Side-chain changes in a nanobody designed against SKIP19

An arginine on a helix of SKIP19, an F-box protein from Arabidopsis thaliana, lay among the CDR3 residues of a 119-residue nanobody. Other basic side chains surrounded it, and a histidine nearby bordered a hydrophobic patch. All structures and effects described here were computed, and none was confirmed by experiment.

Target sequence: MASSSSPPAAMEVGESTNWTELPPELTSAILHRLGAIEILENAQKVCRSWRRVCKDPSMWRKIDMHNLGDLDDMDYNLEIMCRHAVDRSQGGLVDIGIWYFGTVDLLNYIAHRSSNLRSLRLIRCSQITDDGFVEAVVKLPLEELELSYCSFSVESLRVVGQCCLNMKTLKLNKHPQKENDDDALAIAETMPKLRHLQLCGNGLSDTGLNAILDNCSNLEHLDLRRCFNVNLVGDLQKRCFESVKVVRHPNDSIHDIDIGSSEDEDPYDFSDIDLMSGDDDFEGYYDFSGASDFSDYDQFDF

Starting binder sequence: QVQLQESGGGLVQAGGSLRLSCAASERFFKHWTMGWYRQAPGKEREFVATISRSGSTNYADSVKGRFTISRDNAKNTVYLQMNSLKPEDTAVYYCAADWDTPYESFEYWGQGTQVTVSS

Modelled complex:
């Protein structure tokens, strides 16, 4: 056993301040701002008081597994770390976000142990099948769902809407898509209680948007950024303003949306788009994304 | 879920030796701290030894010099070599694990294995 495994020496900066003597409530407030990886790798090793706080189930009501997506370069297994964090919640988990490494087995692990889960966020989780996703999710009392840059079918979305009857927040983010109203119609059909809807990059048209407005009468926030098949002017713009408190427009900035490991300062590089899609369909656009050659005009031309 | 299974306990005469093993049912990565604890009848569970992710070891004063903890990450197994056993070492021995930590508060525990040292 290494004696230097006593990490608090660096954290106990000297005799004038003893951070280990802070009340647990203050320690908890400080540590609550950290993600699960930071807690497990660093914060819980500072001293016995911090470790006690880091093991308290109340610290694990929300689990954020945000990471950079460099899974092959990491020294640790994020799935195992995530399972450990879920165990620490002791059934009290209400909100979990998973980037990249999500699997059907992990979703089932979470669903079996987290009967009060209200919020699930999956970002760039390409290993989860439609059937596995649906089976895990329909057991959960979800009120918030994020599916960002995942490849789930509209049929899966429809089933989730039919089974999760209290869905109030949906974030369904994609790279800009060709015109297609299927998601919008499924949302309109199955999620009438929605208050917040984010559809960044969705292919919906004015028709799909009208269907959402017809059926989601409780909608308070609507985010249409990068929905380049919506023409938010005239009567439709007036309808949105009258029905919804906050509307984000197709050309609004996306700086607050996680685009993932893409360091693309310009996701609308037309030379990359031409190479990838050729656009037998069109228009547009915006299937995206790689290195940018034309960043100065493509973010606003749609 | 992490499951831990101890083996190697039994009856031995004072001065003898035993080697305990603890195998994980799931793949453990090298990132875990593993430990051994023991509980004698009518007493509180007490610390025996730990081995960290880096291989650093710590021992209770009562066993230092007589017990050795080691790990084999390829087999997901931790060992406790117990030499010069005394009747006072009689207890149920438990394997424990948690994500790497220098401290003794562990999340996962085995079912225990009985060690009995006769005079």
């Amino acid at each position: 056993m290494a004696s230097s495994s006593s990490p608090p020496a660096a954290m106990e900066v000297g005799e004038s301040t003893n951070w280990t003597e802070l009340p647990p409530e203050l320690t908890s407030a400080i540590l609550h701002r950290l993600g699960a990886i930071e807690i497990l790798e660093n914060a819980q090793k500072v001293c016995r008081s911090w470790r006690r706080v880091c093991k308290d189930p109340s610290m694990w009501r929300k689990i954020d597994m945000h990471n950079l997506g460099d899974l092959d370069d990491m020294d640790y297994n994020l799935e195992i770390m995530c399972r450990h964090a879920v165990d620490r919640s002791q059934g009290g988990l209400v909100d979990i976000g998973i980037w990249y490494f999500g699997t059907v087995d992990l979703l089932n692990y979470i669903a079996h142990r987290s009967s009060n889960l209200r919020s699930l966020r999956l970002i760039r989780c390409s290993q989860i099948t439609d059937d596995g996703f649906v089976e895990a999710v329909v057991k959960l009392p979800l009120e918030e769902l994020e599916l960002s840059y995942c490849s789930f079918s509209v049929e899966s979305l429809r089933v989730v809407g039919q089974c999760c009857l209290n869905m109030k927040t949906l974030k369904l983010n994609k790279h800009p898509q060709k015109e297609n109203d299927d998601d919008a119609l499924a949302i309109a059909e199955t999620m009438p209680k929605l208050r917040h809807l984010q559809l960044c990059g969705n292919g919906l048209s004015d028709t799909g948007l009208n269907a959402i407005l017809d059926n989601c009468s409780n909608l308070e926030h609507l985010d249409l950024r990068r929905c380049f098949n919506v023409n938010l002017v005239g009567d439709l713009q007036k309808r949105c303003f009258e029905s919804v408190k906050v509307v984000r427009h197709p050309n609004d900035s996306i700086h607050d949306i996680d685009i993932g490991s893409s360091e693309d300062e310009d996701p609308y590089d037309f030379s990359d788009i031409d190479l990838m899609s050729g656009d037998d369909d069109f228009e547009g656009y915006y299937d995206f994304s790689g290195a940018s050659d034309f960043s100065d005009y493509d973010q606003f031309d749609f | 879920q992490v499951q831990l299974q101890e083996s190697g306990g039994g009856l031995v005469q004072a001065g003898g030796s035993l080697r305990l093993s603890c195998a994980a049912s799931e793949r453990f990565f090298k990132h875990w701290t593993m430990g051994w604890y023991r509980q004698a009848p009518g007493k509180e569970r007490e610390f025996v030894a730990t081995i960290s992710r880096s291989g650093s070891t710590n021992y209770a004063d009562s066993v230092k010099g007589r017990f050795t903890i080691s790990r084999d990450n390829a087999k997901n197994t931790v060992y406790l070599q117990m030499n010069s056993l005394k009747p006072e070492d009689t207890a149920v021995y438990y394997c424990a694990a948690d994500w790497d930590t220098p401290y003794e508060s562990f999340e996962y525990w085995g079912q225990g294995t009985q060690v009995t040292v006769s005079s």

Residues were numbered sequentially along each chain, without an antibody numbering scheme. Each candidate was compared with its parent sequence, the best binder up to that point.

T101S, in CDR3, was predicted to be very harmful to binding. The threonine had hydrogen-bonded to target R51 and rested against it, whereas the serine candidate could not be placed reliably. Serine retains the hydroxyl, so the missing methyl group may have supported packing or loop shape.

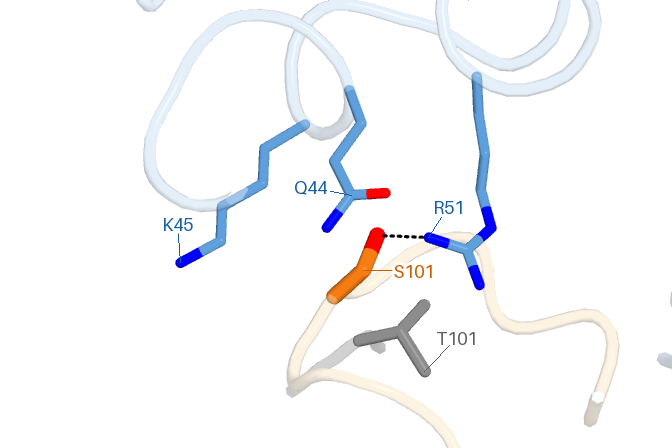
T101S near target Q44, K45 and R51, with the old binder laid onto the new pose; the old side chain is gray, the new one orange and target residues blue. Each close-up shows one of several predicted models, with close polar atoms joined by dashes; the discussion ignores those that don't recur across predictions.

With P102S in CDR3, the binder was expected to bind far worse. The proline had lain against target K45, and without it no dependable binding arrangement emerged. Its ring probably restrained the loop in a way that serine could not.

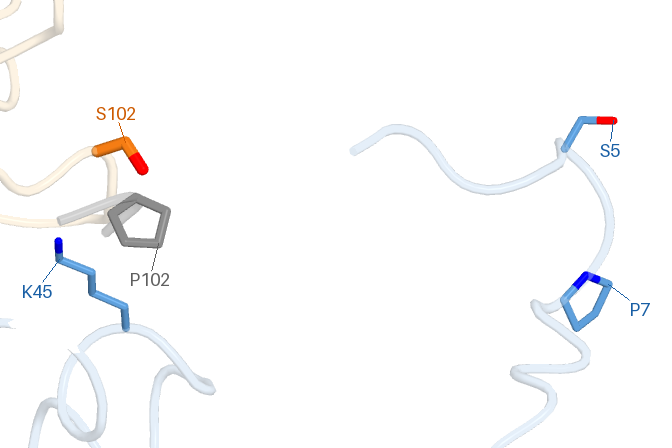
P102S with target S5, P7 and K45.

With H31Y in CDR1, the modelled hold on the target tightened. Histidine had contacted only target Y76, while tyrosine spread across D75, Y76 and N77, suggesting that the larger ring covered this loop better. Binder D100 also gained a backbone hydrogen bond with target Q44. H31Y was carried forward.

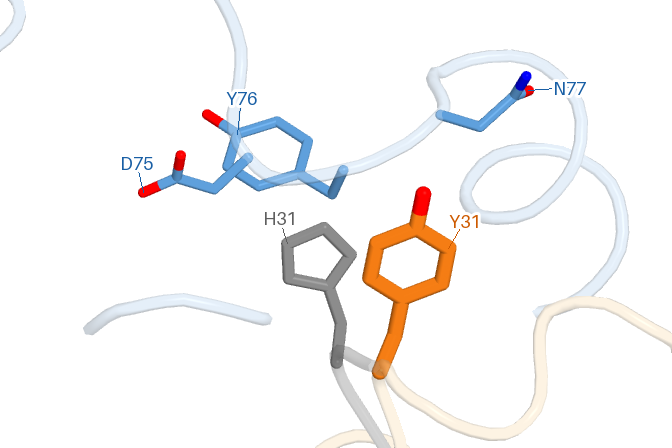
H31Y with target D75, Y76 and N77.

The predicted affinity with D100A, in CDR3, fell far below that of the parent sequence. The aspartate had formed a salt bridge with target K45 as well as the bond to Q44. The alanine candidate had no well-defined placement, plausibly because a methyl group cannot pair with the lysine's charge.

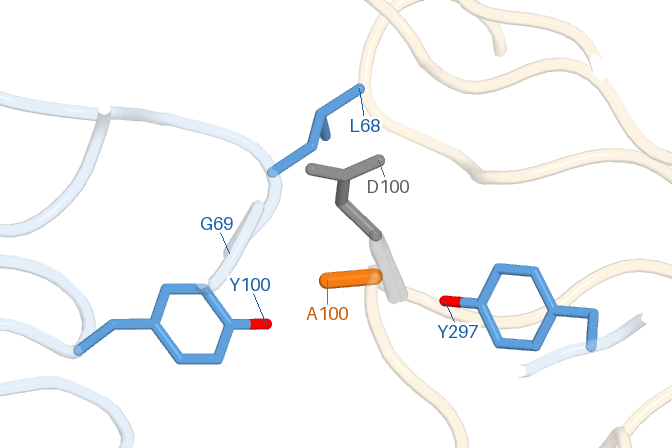
D100A near target L68, G69, Y100 and Y297, with the old binder overlaid on the new pose.

When Y108G was applied in CDR3, the computed interaction weakened sharply. The tyrosine had both packed against and hydrogen-bonded to target H84 and D87. Glycine removes that side chain and adds flexibility, either of which could explain why the binder's position became uncertain.

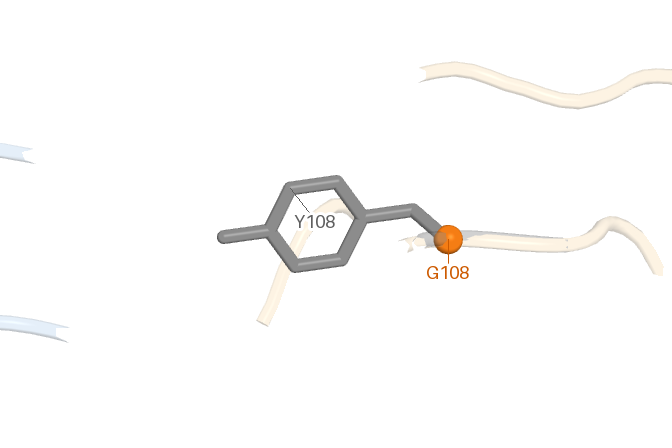
Y108G, with the old binder overlaid on the new pose and no target residue close enough to draw.

Y103H, also in CDR3, was severely detrimental to predicted binding. The tyrosine had lain against target K45, C47, R48 and R51 and hydrogen-bonded to the backbone of K45, V46 and C47. Histidine gave no trustworthy complex, perhaps because it was too short to reach that backbone.

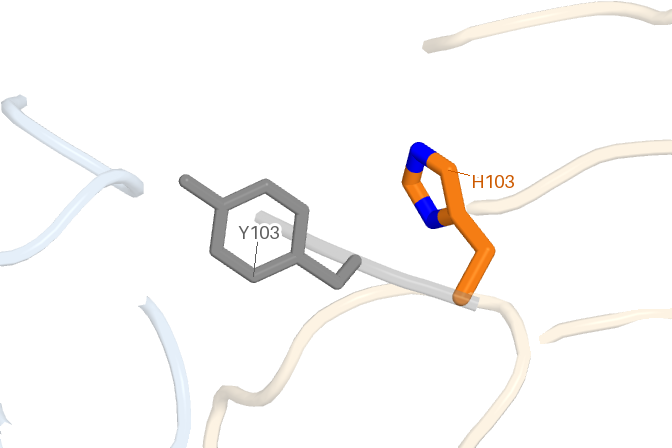
Y103H, with the old binder superimposed on the new pose and no target residue within drawing range.

With E104Q and S105Y together in CDR3, much poorer binding was expected. Binder E104 had formed a salt bridge with target R48, and S105 had hydrogen-bonded to target R51. The candidate could not be positioned with confidence. Lost charge or added bulk might have been responsible, but the two were not separated.

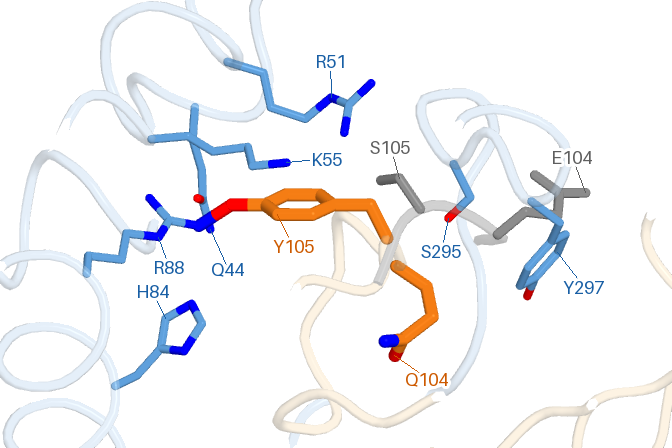
E104Q and S105Y near target Q44, R51, K55, H84 and R88, with the old binder overlaid on the new pose.

With W32T in CDR1 and S105E in CDR3, the modelled hold was about unchanged. Threonine gave up the tryptophan's packing against target H84, which binder F28 now contacted. Glutamate lost the serine's side-chain bond to target R51, but formed a salt bridge with R52 and had backbone hydrogen bonds with R51 and K55. Gains and losses may have cancelled, and the parent sequence was retained.

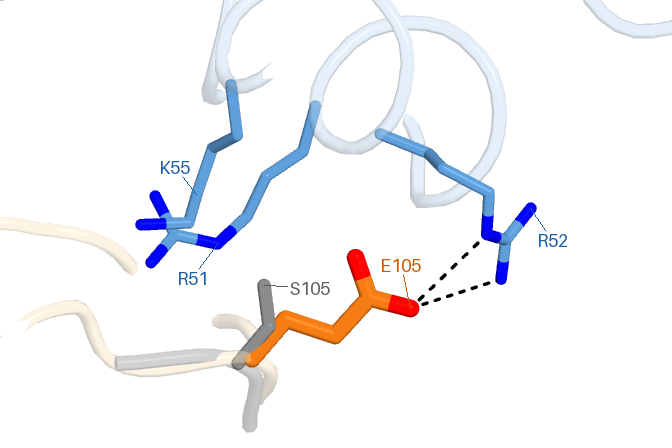
S105E with target R51, R52 and K55.

The predicted affinity conferred by W32Y and S105D exceeded that of the parent sequence. Tyrosine preserved the packing against target H84 and added a hydrogen bond to it. Aspartate lay against target R51 and K55 and formed salt bridges with both, which neutral serine could not do. Either change could have contributed, and both were carried forward.

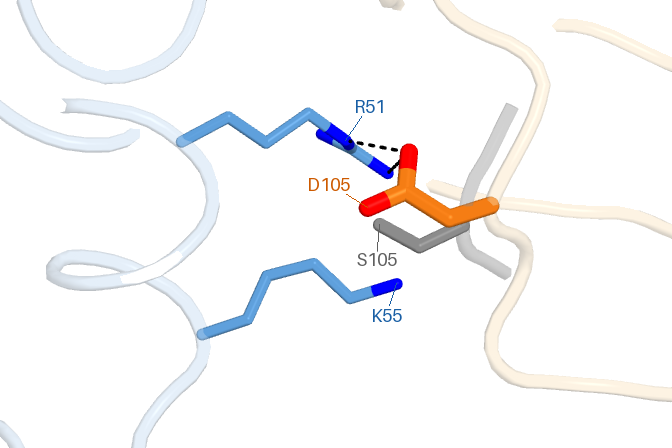
S105D with target R51 and K55.

When D98N was applied in CDR3, the computed interaction became much weaker. The aspartate had formed salt bridges with target R51, K55 and R88 and a hydrogen bond with H84, whereas asparagine only grazed R51 and H84. Binder Y32 also lost its hydrogen bond to target H84. Because the amide is nearly the same size as the acid, the result pointed to a need for negative charge.

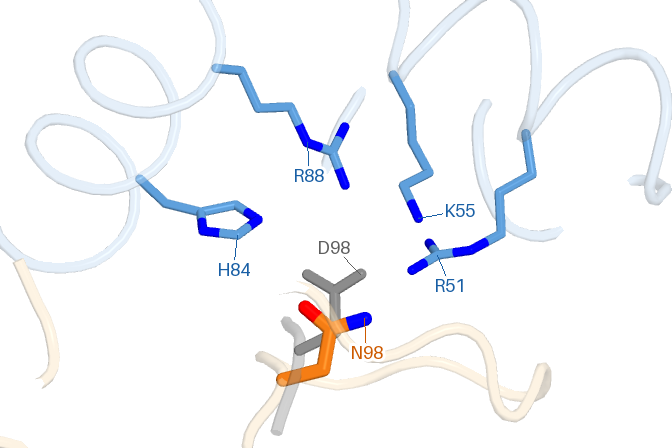
D98N with target R51, K55, H84 and R88.

The CDR3 pair D105S and F106L was predicted to harm binding greatly. Restoring serine removed the salt bridges to target R51 and K55, and no reliable complex was obtained. Binder F106 had only brushed target K55 but may have supported the loop, since earlier sequences had tolerated serine at 105. Neither change was tested alone.

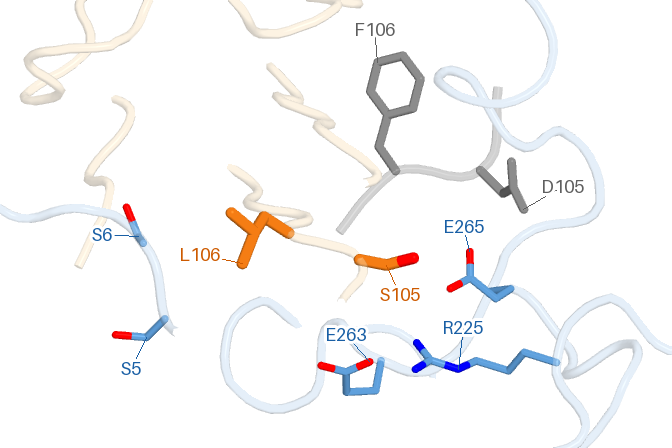
D105S and F106L near target S5, S6, R225, E263 and E265, with the old binder overlaid on the new pose.

With W99M and T101D in CDR3, the binder was expected to bind far less well. Tryptophan had covered target L40, Y76, I80, M81 and H84 and hydrogen-bonded to E41, while methionine reached only I80, M81 and H84. Aspartate at 101 made no lasting contact, despite the threonine's former closeness to positively charged target R51. The binder shifted and its Y31 left the target loop, suggesting that one or both original residues helped set the orientation.

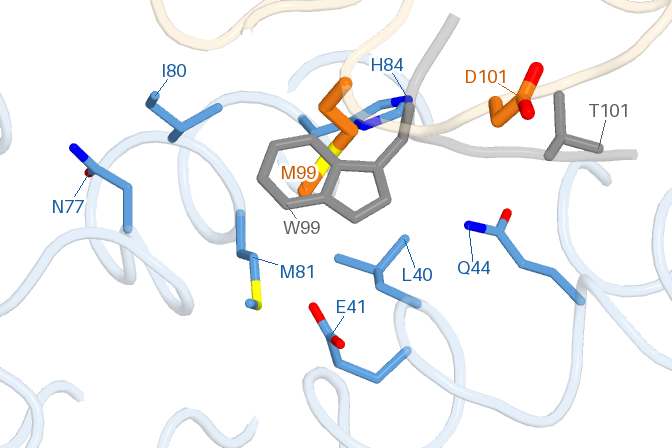
W99M and T101D with target L40, E41, Q44, N77, I80, M81 and H84.

With Y103D and E107N in CDR3, the modelled hold loosened. Aspartate formed salt bridges with target R48, R51 and K55 but lost the tyrosine's packing and backbone bonds at K45 and C47. Asparagine exchanged the glutamate's salt bridge to target K55 for packing against H84. Binder D98 and T101 also lost bonds to target R51, so the new charge pairs apparently did not repay the combined losses.

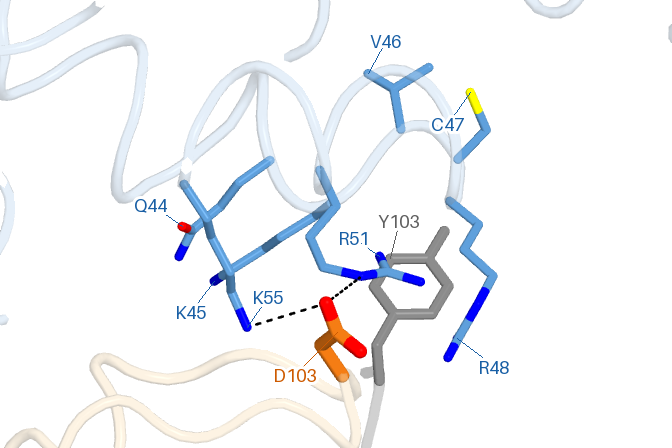
Y103D with target K45, C47, R48, R51 and K55.

The predicted affinity with F28E in CDR1 and E107D in CDR3 surpassed that of the parent sequence. The shorter acid at 107 kept the salt bridge to target K55, added one to R88 and hydrogen-bonded to H84. Binder F28 had made no stable contact, and E28 only skimmed target I80, although nearby binder E26 gained a salt bridge with target R83. The contacts suggested a larger role for D107 without isolating it. Both changes were carried forward.

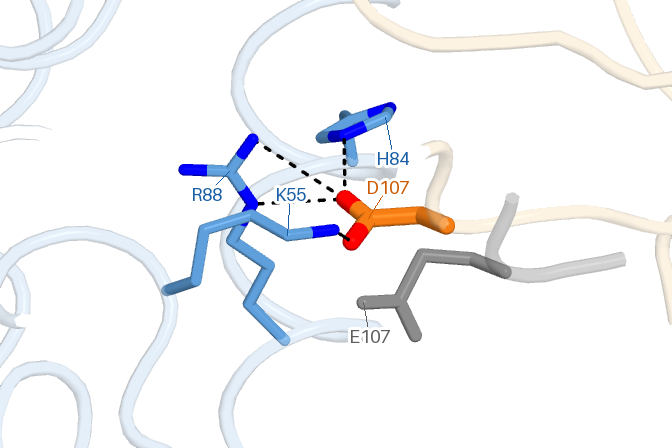
E107D with target K55, H84 and R88.

When R53Y was applied in CDR2, the computed interaction weakened. Arginine had formed a salt bridge with target E41, whereas tyrosine made only marginal contact with D75. Binder D98 also lost its bridge to target K55. New contacts near the target's N terminus apparently did not compensate, and the change was not kept.

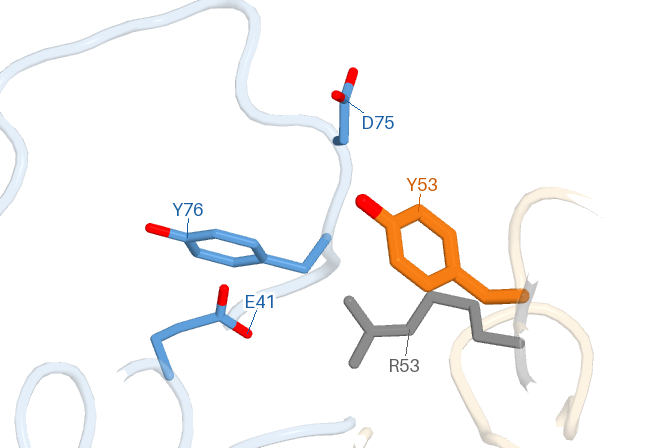
R53Y with target E41, D75 and Y76.

The best design overall carried F28E, H31Y, W32Y, S105D and E107D. It had a confidently modelled interface and was predicted to bind far better than the starting sequence.

Final binder sequence: QVQLQESGGGLVQAGGSLRLSCAASEREFKYYTMGWYRQAPGKEREFVATISRSGSTNYADSVKGRFTISRDNAKNTVYLQMNSLKPEDTAVYYCAADWDTPYEDFDYWGQGTQVTVSS

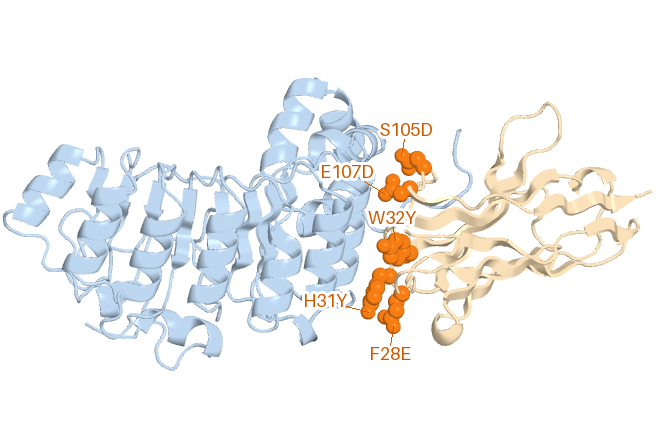
The whole final complex, with the target pale blue, the binder pale orange and side chains that differ from the start as orange spheres.

The predictions favored an acidic CDR3 against the target's basic surface: binder D98 among R51, K55 and R88, and binder D100 at K45. Paired changes also supported acids at binder positions 104, 105 and 107, with aspartate preferred at the latter two. Target E41 called for the opposite charge, supplied by binder R53.

Aromatic side chains carried much of the remaining interface. The models favored binder Y31 on the target's D75 to N77 loop, binder Y103 along the target backbone at K45 and C47, and binder Y108 at target H84 and D87. On paired evidence, they also favored binder Y32 beside target H84 and binder W99 on the hydrophobic patch. They disfavored neutralizing the CDR3 acids, shrinking its aromatic residues, replacing binder T101 or P102 with serine, and adding negative charge at the expense of existing packing and hydrogen bonds.